Q: The target is a CBM-cenC domain-containing protein from Haliscomenobacter, possibly a single domain of it: MKSNTVLLFALLMLGLACQKEAKTLGEFTFFNDFESQFGYNPNVALGKSHSGRAFFKLDANTEFSPAFIHQFKTIANRGFSKVKFTAYVLMPDPNNLGALVIQVWDPSNQPIKVEQKNFTAKEAGTNRWVELSLELPLAGLYTPENQIRCFVHNPGFQNFYVDDFTVEFVQ

The starting design is a 64-residue minibinder: MEERFVADVELVADGRRVRLRVEVVFKPDNIISLTFPGSADSSFAHEIVRLAWRLYVNYQRRRR

Backbone model:
Amino acid sequence: MKSNTVLLFALLMLGLACQKEAKTLGEFTFFNDFESQFGYNPNVALGKSHSGRAFFKLDANTEFSPAFIHQFKTIANRGFSKVKFTAYVLMPDPNNLGALVIQVWDPSNQPIKVEQKNFTAKEAGTNRWVELSLELPLAGLYTPENQIRCFVHNPGFQNFYVDDFTVEFVQ
Amino acid sequence: MEERFVADVELVADGRRVRLRVEVVFKPDNIISLTFPGSADSSFAHEIVRLAWRLYVNYQRRRR
Repeated sequence: MKSNTVLLFALLMLGLACQKEAKTLGEFTFFNDFESQFGYNPNVALGKSHSGRAFFKLDANTEFSPAFIHQFKTIANRGFSKVKFTAYVLMPDPNNLGALVIQVWDPSNQPIKVEQKNFTAKEAGTNRWVELSLELPLAGLYTPENQIRCFVHNPGFQNFYVDDFTVEFVQ
Repeated sequence: MEERFVADVELVADGRRVRLRVEVVFKPDNIISLTFPGSADSSFAHEIVRLAWRLYVNYQRRRR
């Protein structure tokens, strides 16, 4: 095996293990900057991303981003009062449409709750990275066995880039 | 500024149909909130998002 190939794999693995951000992450905060998915997911591209080198491309063939998906019990054995989903988006066209989505599902895969923030590039910002967020109150909403899902929707099937998903659970 | 109603909706995915009773709340900042009393399996996950988009668009048109 050539040393350059080994170094490249080591750099990719270090990228996964090292989350050096200017922003301090909280105890129950989960982050996806898509860096670890380059080469595995064909929609992860390199370029002028929001952070690092990689971002996820939604397009004519890609309606939904990858999702944060976890049962609440795998996150913590304590109750949360809310969750905040934050994503950076770049919508090249003023008519781009998008949504931030938070869903809660029971263990029988039935929906309990959907919270959805709809936006356009005209409203949020055209052809520049912008931060968008959506909160969902959780008190009394879920059991530990319930599953939460967070993702971005591309209903227009246009080019639409996303990066730096943050899912923060607040006690 | 919240507007609330209950709707009976039909979702269709992969040739399957389910009828749901959904509580819909339109919130500030273009947020729509859906609450379900129980429903079919996860094959409708994407149809629920599309439903939320359609409900939102219709709501915005009425408010303009």

Where do they meet?

A: The binder's third strand pairs with the target strand running from Ile112 to Asn118. The binder's helix lies across the neighboring surface, which includes the target's Phe64, Trp105, Phe151, His153 and Pro155. Salt bridges join binder Lys27 to target Glu115 and binder Arg50 to target Glu63. All structures and outcomes here are computed rather than measured, with each effect reflecting how a predicted interface scores.

Q: Taking the start as the reference, what does mutating binder Tyr56 to Trp do?

A: The variant ranks about the same and is not kept. Either ring at this helix position rests against target Asn118. A hydrogen bond also appears between binder Ser42 and the backbone of target Asn109, without evident benefit.

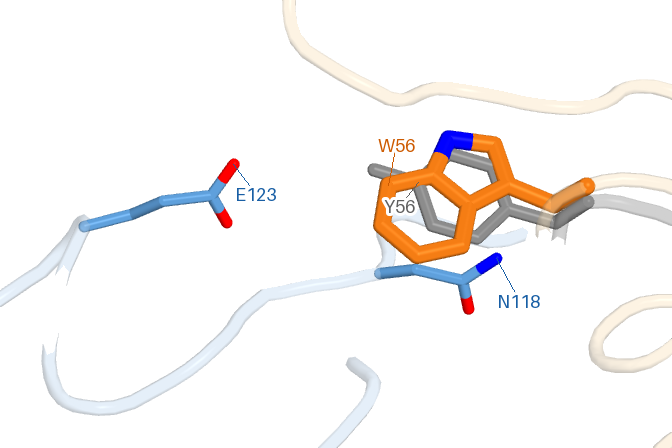
Tyr56 to Trp, with the old side chain in gray, the new one in orange, and target Asn118 and Glu123 in blue. Only one of the repeated predictions is pictured each time, with dashes for its possible hydrogen bonds; some don't hold up in repeat predictions, and the text doesn't count them.

Q: What about Leu34 to Asn, in the third strand?

A: It scores level with the reference, so Leu stays. Asn keeps the backbone hydrogen bond to target Val114 but loses the side-chain contact. Binder Ile32, Ile48 and Val49 also shed some packing, while Asn30 gains some against target Asn118.

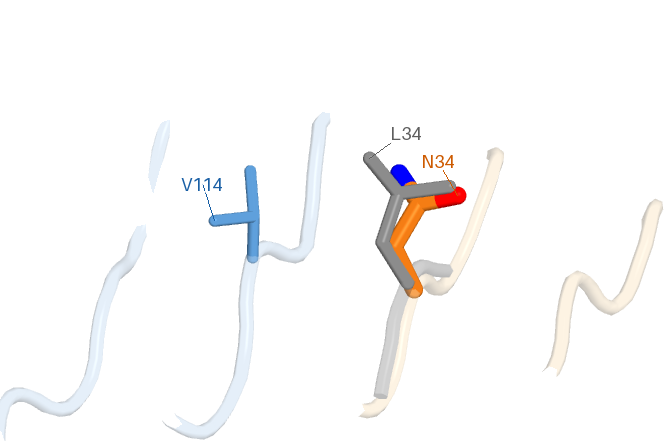
Leu34 to Asn, beside target Val114.

Q: And Arg64 to Asn?

A: The mutation is computed to be neutral and is dropped. This is the binder's C-terminus, where neither residue holds a lasting contact with the target.

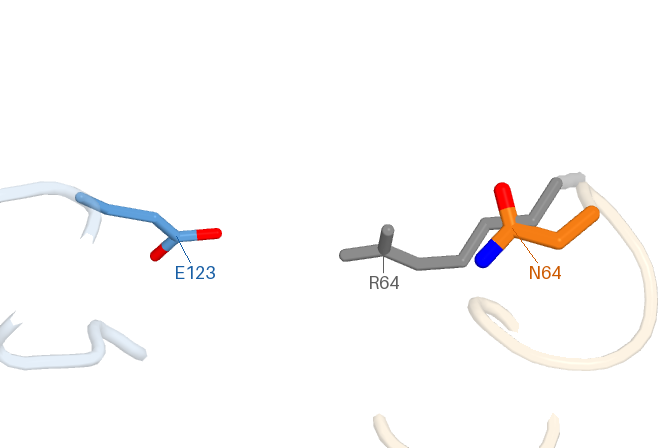
Arg64 to Asn, shown with target Glu123.

Q: How does Ser39 to Val fare?

A: The ranking hardly moves, and Ser remains. Both residues only graze target Gln110 from a loop, so a more hydrophobic side chain probably finds little to bury itself against.

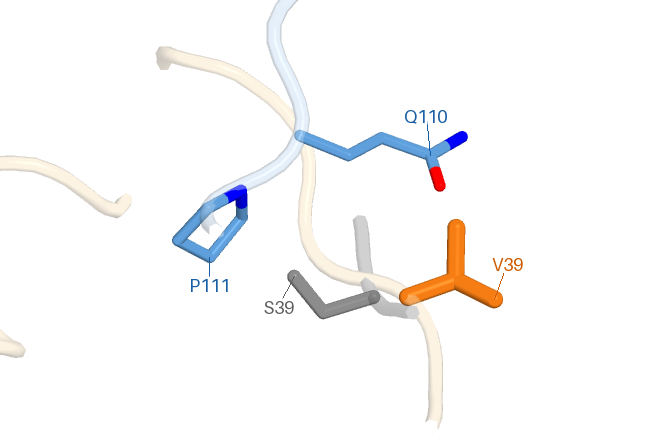
Ser39 to Val, near target Gln110 and Pro111.

Q: What happens with Trp53 to His, on the helix?

A: It performs like the reference in silico and is not adopted. Trp touches the target's Leu97, Asn118 and Pro155, whereas the smaller His retains only Pro155. The extra reach of Trp therefore seems dispensable.

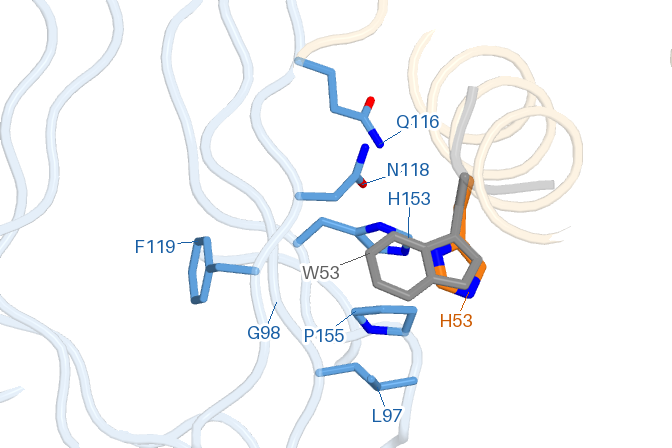
Trp53 to His, among target residues including Leu97, Asn118 and Pro155.

Q: And Ile32 to Lys, in the third strand?

A: That variant ranks far lower and is discarded. Ile32 hydrogen-bonds to target Gln116 through the backbone and lies against it. With Lys, the binder cannot be placed reliably, so its contacts are unknown. Trading a branched, strand-favoring residue for a flexible, charged one may disturb the pairing.

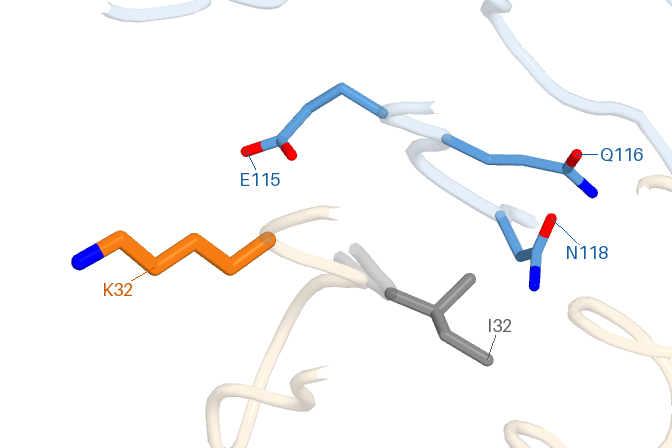
Ile32 to Lys, laid onto the reference pose, with target Glu115, Gln116 and Asn118.

Q: What about its neighbor, Ile31 to Tyr?

A: This is predicted to impair binding, so Ile stays. It nestles among the target's Glu115, Lys117 and Leu134. A bulky ring may not fit there, although the variant's placement is too uncertain to show that.

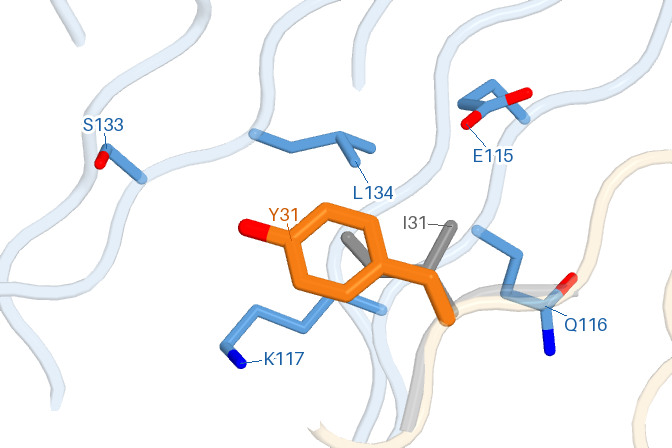
Ile31 to Tyr, with target residues including Glu115, Lys117 and Leu134.

Q: What does Phe36 to Leu do, further along that strand?

A: It outperforms the reference by a wide margin in silico. Phe contacts the target's Pro111, Ile112 and Val114. Leu keeps the backbone hydrogen bond to Ile112 and settles against Ile112 and Lys113, while binder Ile48 loses touch with target Trp105 and Val114. The smaller aliphatic side chain may let the paired strands fit more comfortably. This variant becomes the reference.

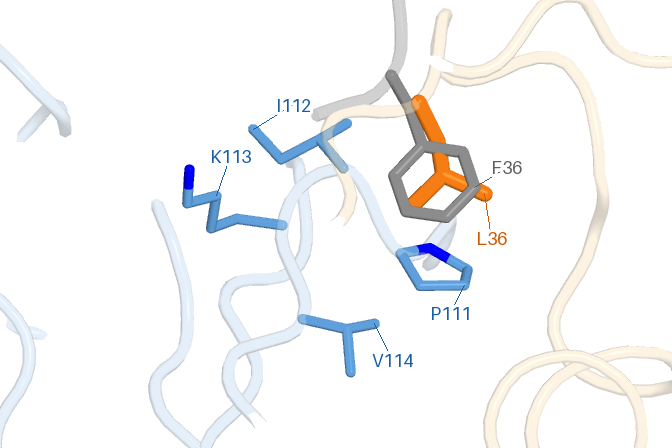
Phe36 to Leu, beside target Pro111, Ile112, Lys113 and Val114.

Q: With Leu36 in place, how does Leu34 to Ser compare?

A: It scores far below the reference and is rejected. The backbone bond to target Val114 survives, but the side-chain packing goes, as does that of binder Ile32 against target Gln116. New contacts from binder Asn30, Ser42 and Ile48 apparently do not compensate. Asn lost similar packing without penalty alongside Phe36, so the surrounding sequence may matter.

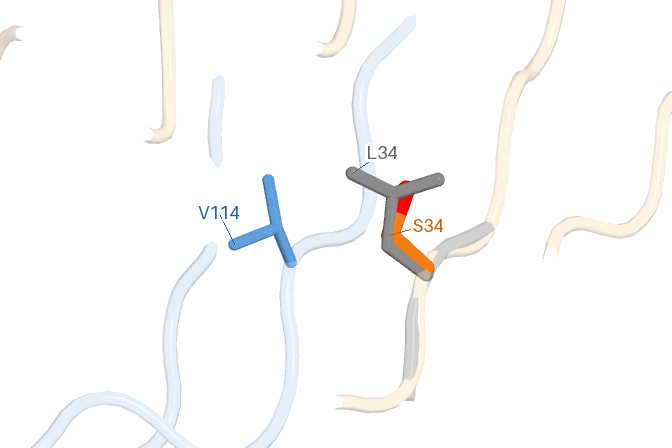
Leu34 to Ser, next to target Val114.

Q: And Asp41 to Glu?

A: No real change is predicted, and Asp is retained. Both acidic residues merely brush the target's Asn109, Gln110 and Pro111 from a binder loop, and the added length makes no new contact.

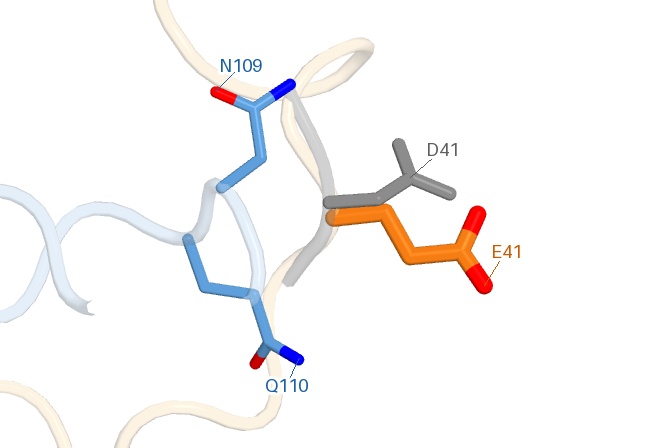
Asp41 to Glu, near target Asn109 and Gln110.

Q: What about Asn30 to Thr, in the loop before the third strand?

A: The two rank about equally, so Asn stays. Thr preserves the backbone pairing with target Asn118 and adds packing and another hydrogen bond there, while binder Ser42 gains a hydrogen bond to target Asn109. Additional contacts need not raise a design's rank.

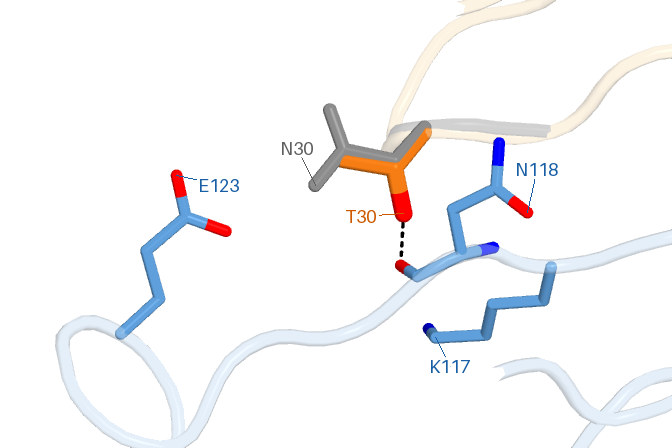
Asn30 to Thr, with target Lys117, Asn118 and Glu123.

Q: How does Leu34 to Glu come out?

A: It is computed to be unfavorable and is set aside. Glu keeps both the backbone bond and the packing with target Val114, and binder Asn30 gains contact with target Asn118, so the contacts do not explain the drop. A charge beside a hydrophobic valine may be costly.

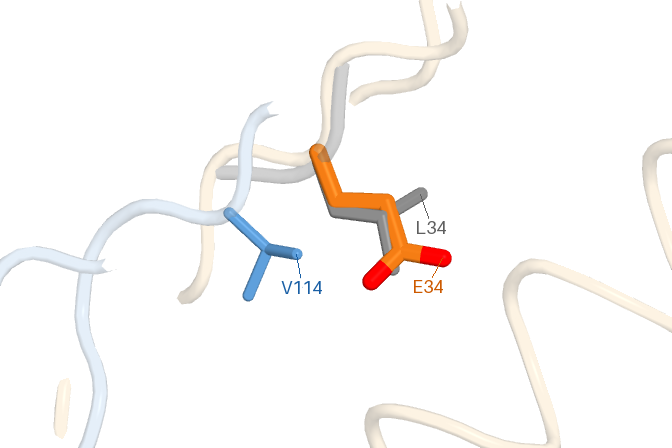
Leu34 to Glu, alongside target Val114.

Q: And Trp53 to Tyr?

A: The mutation is predicted to improve binding and joins Leu36 in the reference. Trp here spreads over the target's Leu97, Gly98, Asn118 and Pro155, while Tyr meets only Pro155. Aromatic rings often sit well on proline, and Tyr may have the better shape for it. However, His kept the same contact without a gain in the starting design, so that contact alone is no explanation.

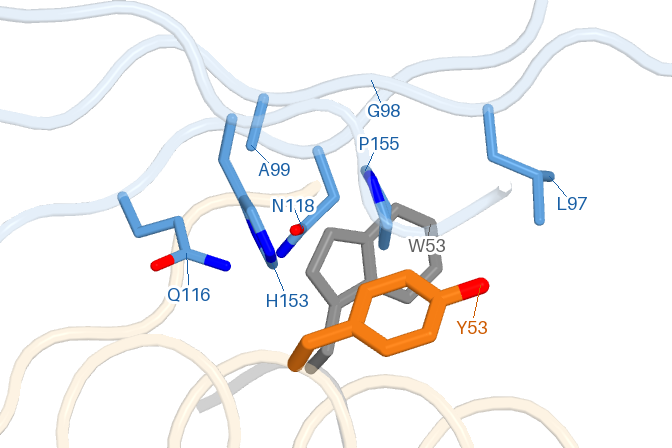
Trp53 to Tyr, among target residues including Leu97, Gly98, Asn118 and Pro155.

Q: What does Glu23 to Asp do?

A: It scores on a par with the new reference and is not carried forward. Neither residue engages the target steadily from this spot on the binder's second strand.

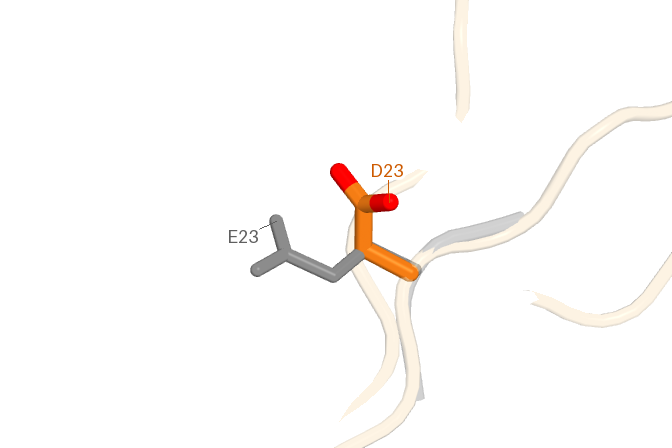
Glu23 to Asp, with no target residue close enough to draw.

Q: What about Asn30 to Leu?

A: The variant underperforms badly in silico, and Asn remains. Asn pairs with the backbone of target Asn118, but Leu yields no dependable arrangement of the complex. Since Thr is tolerated, this loop may need a small polar residue to lead into the strand.

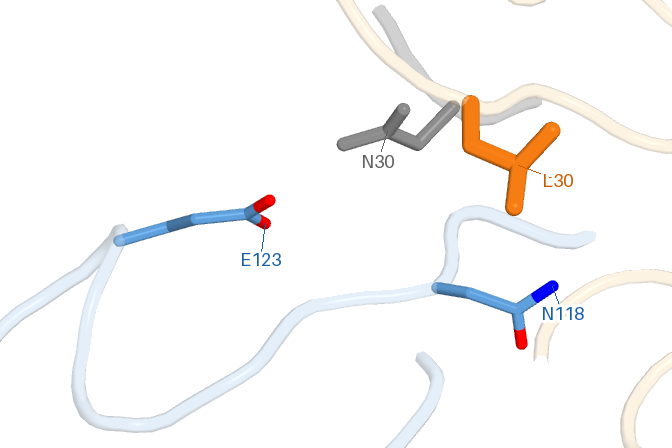
Asn30 to Leu, shown with target Asn118 and Glu123.

Q: And Lys27 to His, in the second strand?

A: Its computed effect is negligible, leaving the reference unchanged. The salt bridge to target Glu115 gives way to a glancing contact, which suggests that this charge pair contributes little.

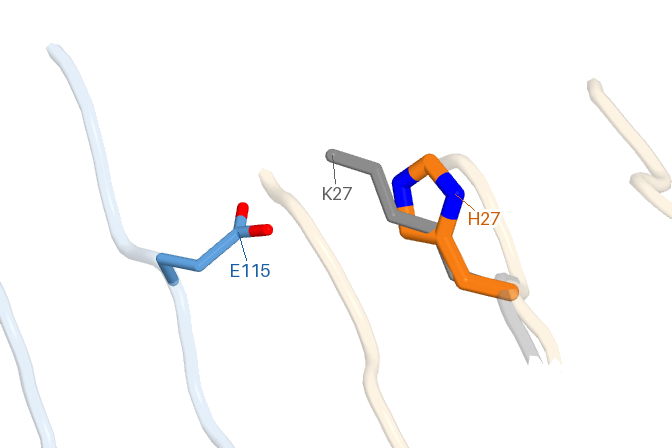
Lys27 to His, near target Glu115.

Q: How does Leu34 to Gln fare?

A: It ranks lower and is dropped. Gln holds the backbone bond to target Val114 but not the packing, and binder Ile32 and Leu36 lose their packing against target Gln116 and Lys113, respectively. Gains at binder Asn30 and Tyr53 seem not to offset a looser strand.

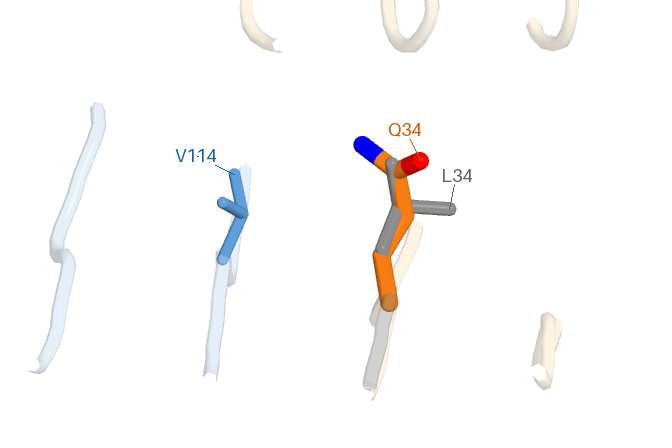
Leu34 to Gln, beside target Val114.

Q: And Leu34 to Tyr?

A: This scores below the reference too, so Leu stays. Tyr maintains both interactions with target Val114, but binder Thr35 and Leu36 lose their hold on target Lys113. Meanwhile, binder Leu36 reaches target Pro111 and binder Ala52 reaches target Gln116. The large ring may be shifting its neighbors.

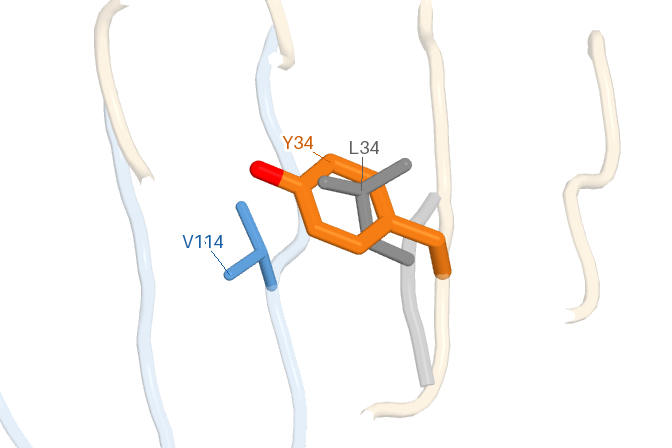
Leu34 to Tyr, with target Val114.

Q: What does Arg50 to Glu do on the helix?

A: The charge reversal is predicted to impair binding and is not kept. The salt bridge with target Glu63 becomes a close approach of like charges, which probably repel. Binder His46 gains a hydrogen bond to that glutamate, but binder Ile32 and Leu36 lose some packing.

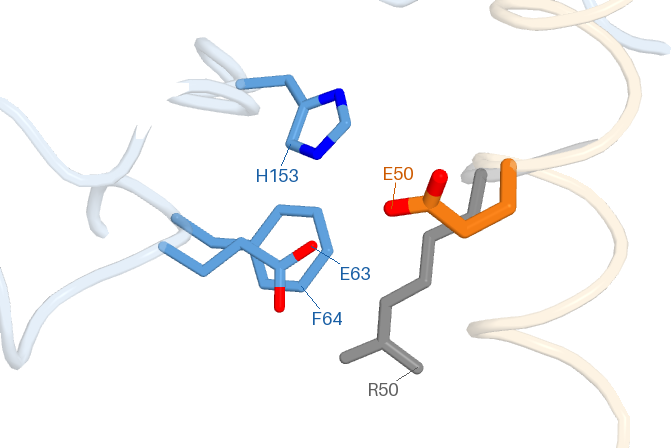
Arg50 to Glu, near target Glu63, Phe64 and His153.

Q: Which design ranks highest overall?

A: The one carrying Phe36 to Leu and Trp53 to Tyr, which scores far above the start and has a confidently predicted interface: MEERFVADVELVADGRRVRLRVEVVFKPDNIISLTLPGSADSSFAHEIVRLAYRLYVNYQRRRR

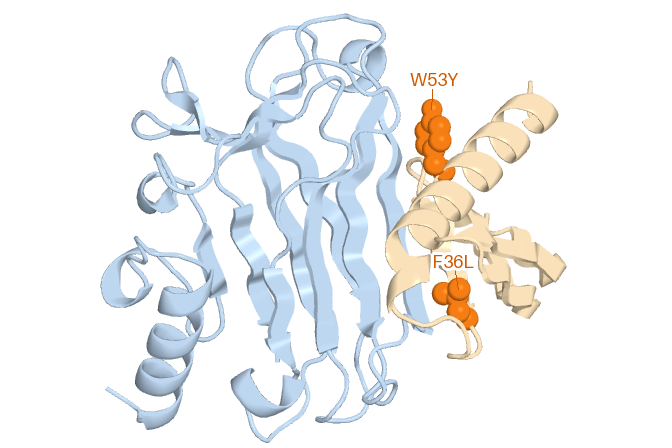
The final complex, with the target in pale blue, the binder in pale orange, and the Leu36 and Tyr53 side chains as orange spheres.

Q: So what does this target want from a binder?

A: The predictions favor a strand paired with target Ile112 to Asn118 and furnished with aliphatic side chains: Ile at binder positions 31 and 32, Leu at 34, and Leu rather than Phe at 36. Binder Ser33 and Thr35 add hydrogen bonds, though neither is tested by mutation. A small polar residue, Asn or Thr, suits position 30.

On the helix, they favor Tyr53 against target Pro155 and a positive Arg50 opposite target Glu63. Binder Ala45, His46 and Val49 cover the target's aromatic patch and are also untested. Binder positions 23, 27, 39, 41, 56 and 64 each tolerate the one substitution tried.

The predictions argue against Leu at 30, Tyr at 31, Lys at 32, a negative charge at 50 and, with Leu36 present, polar, acidic or bulky aromatic replacements for Leu34.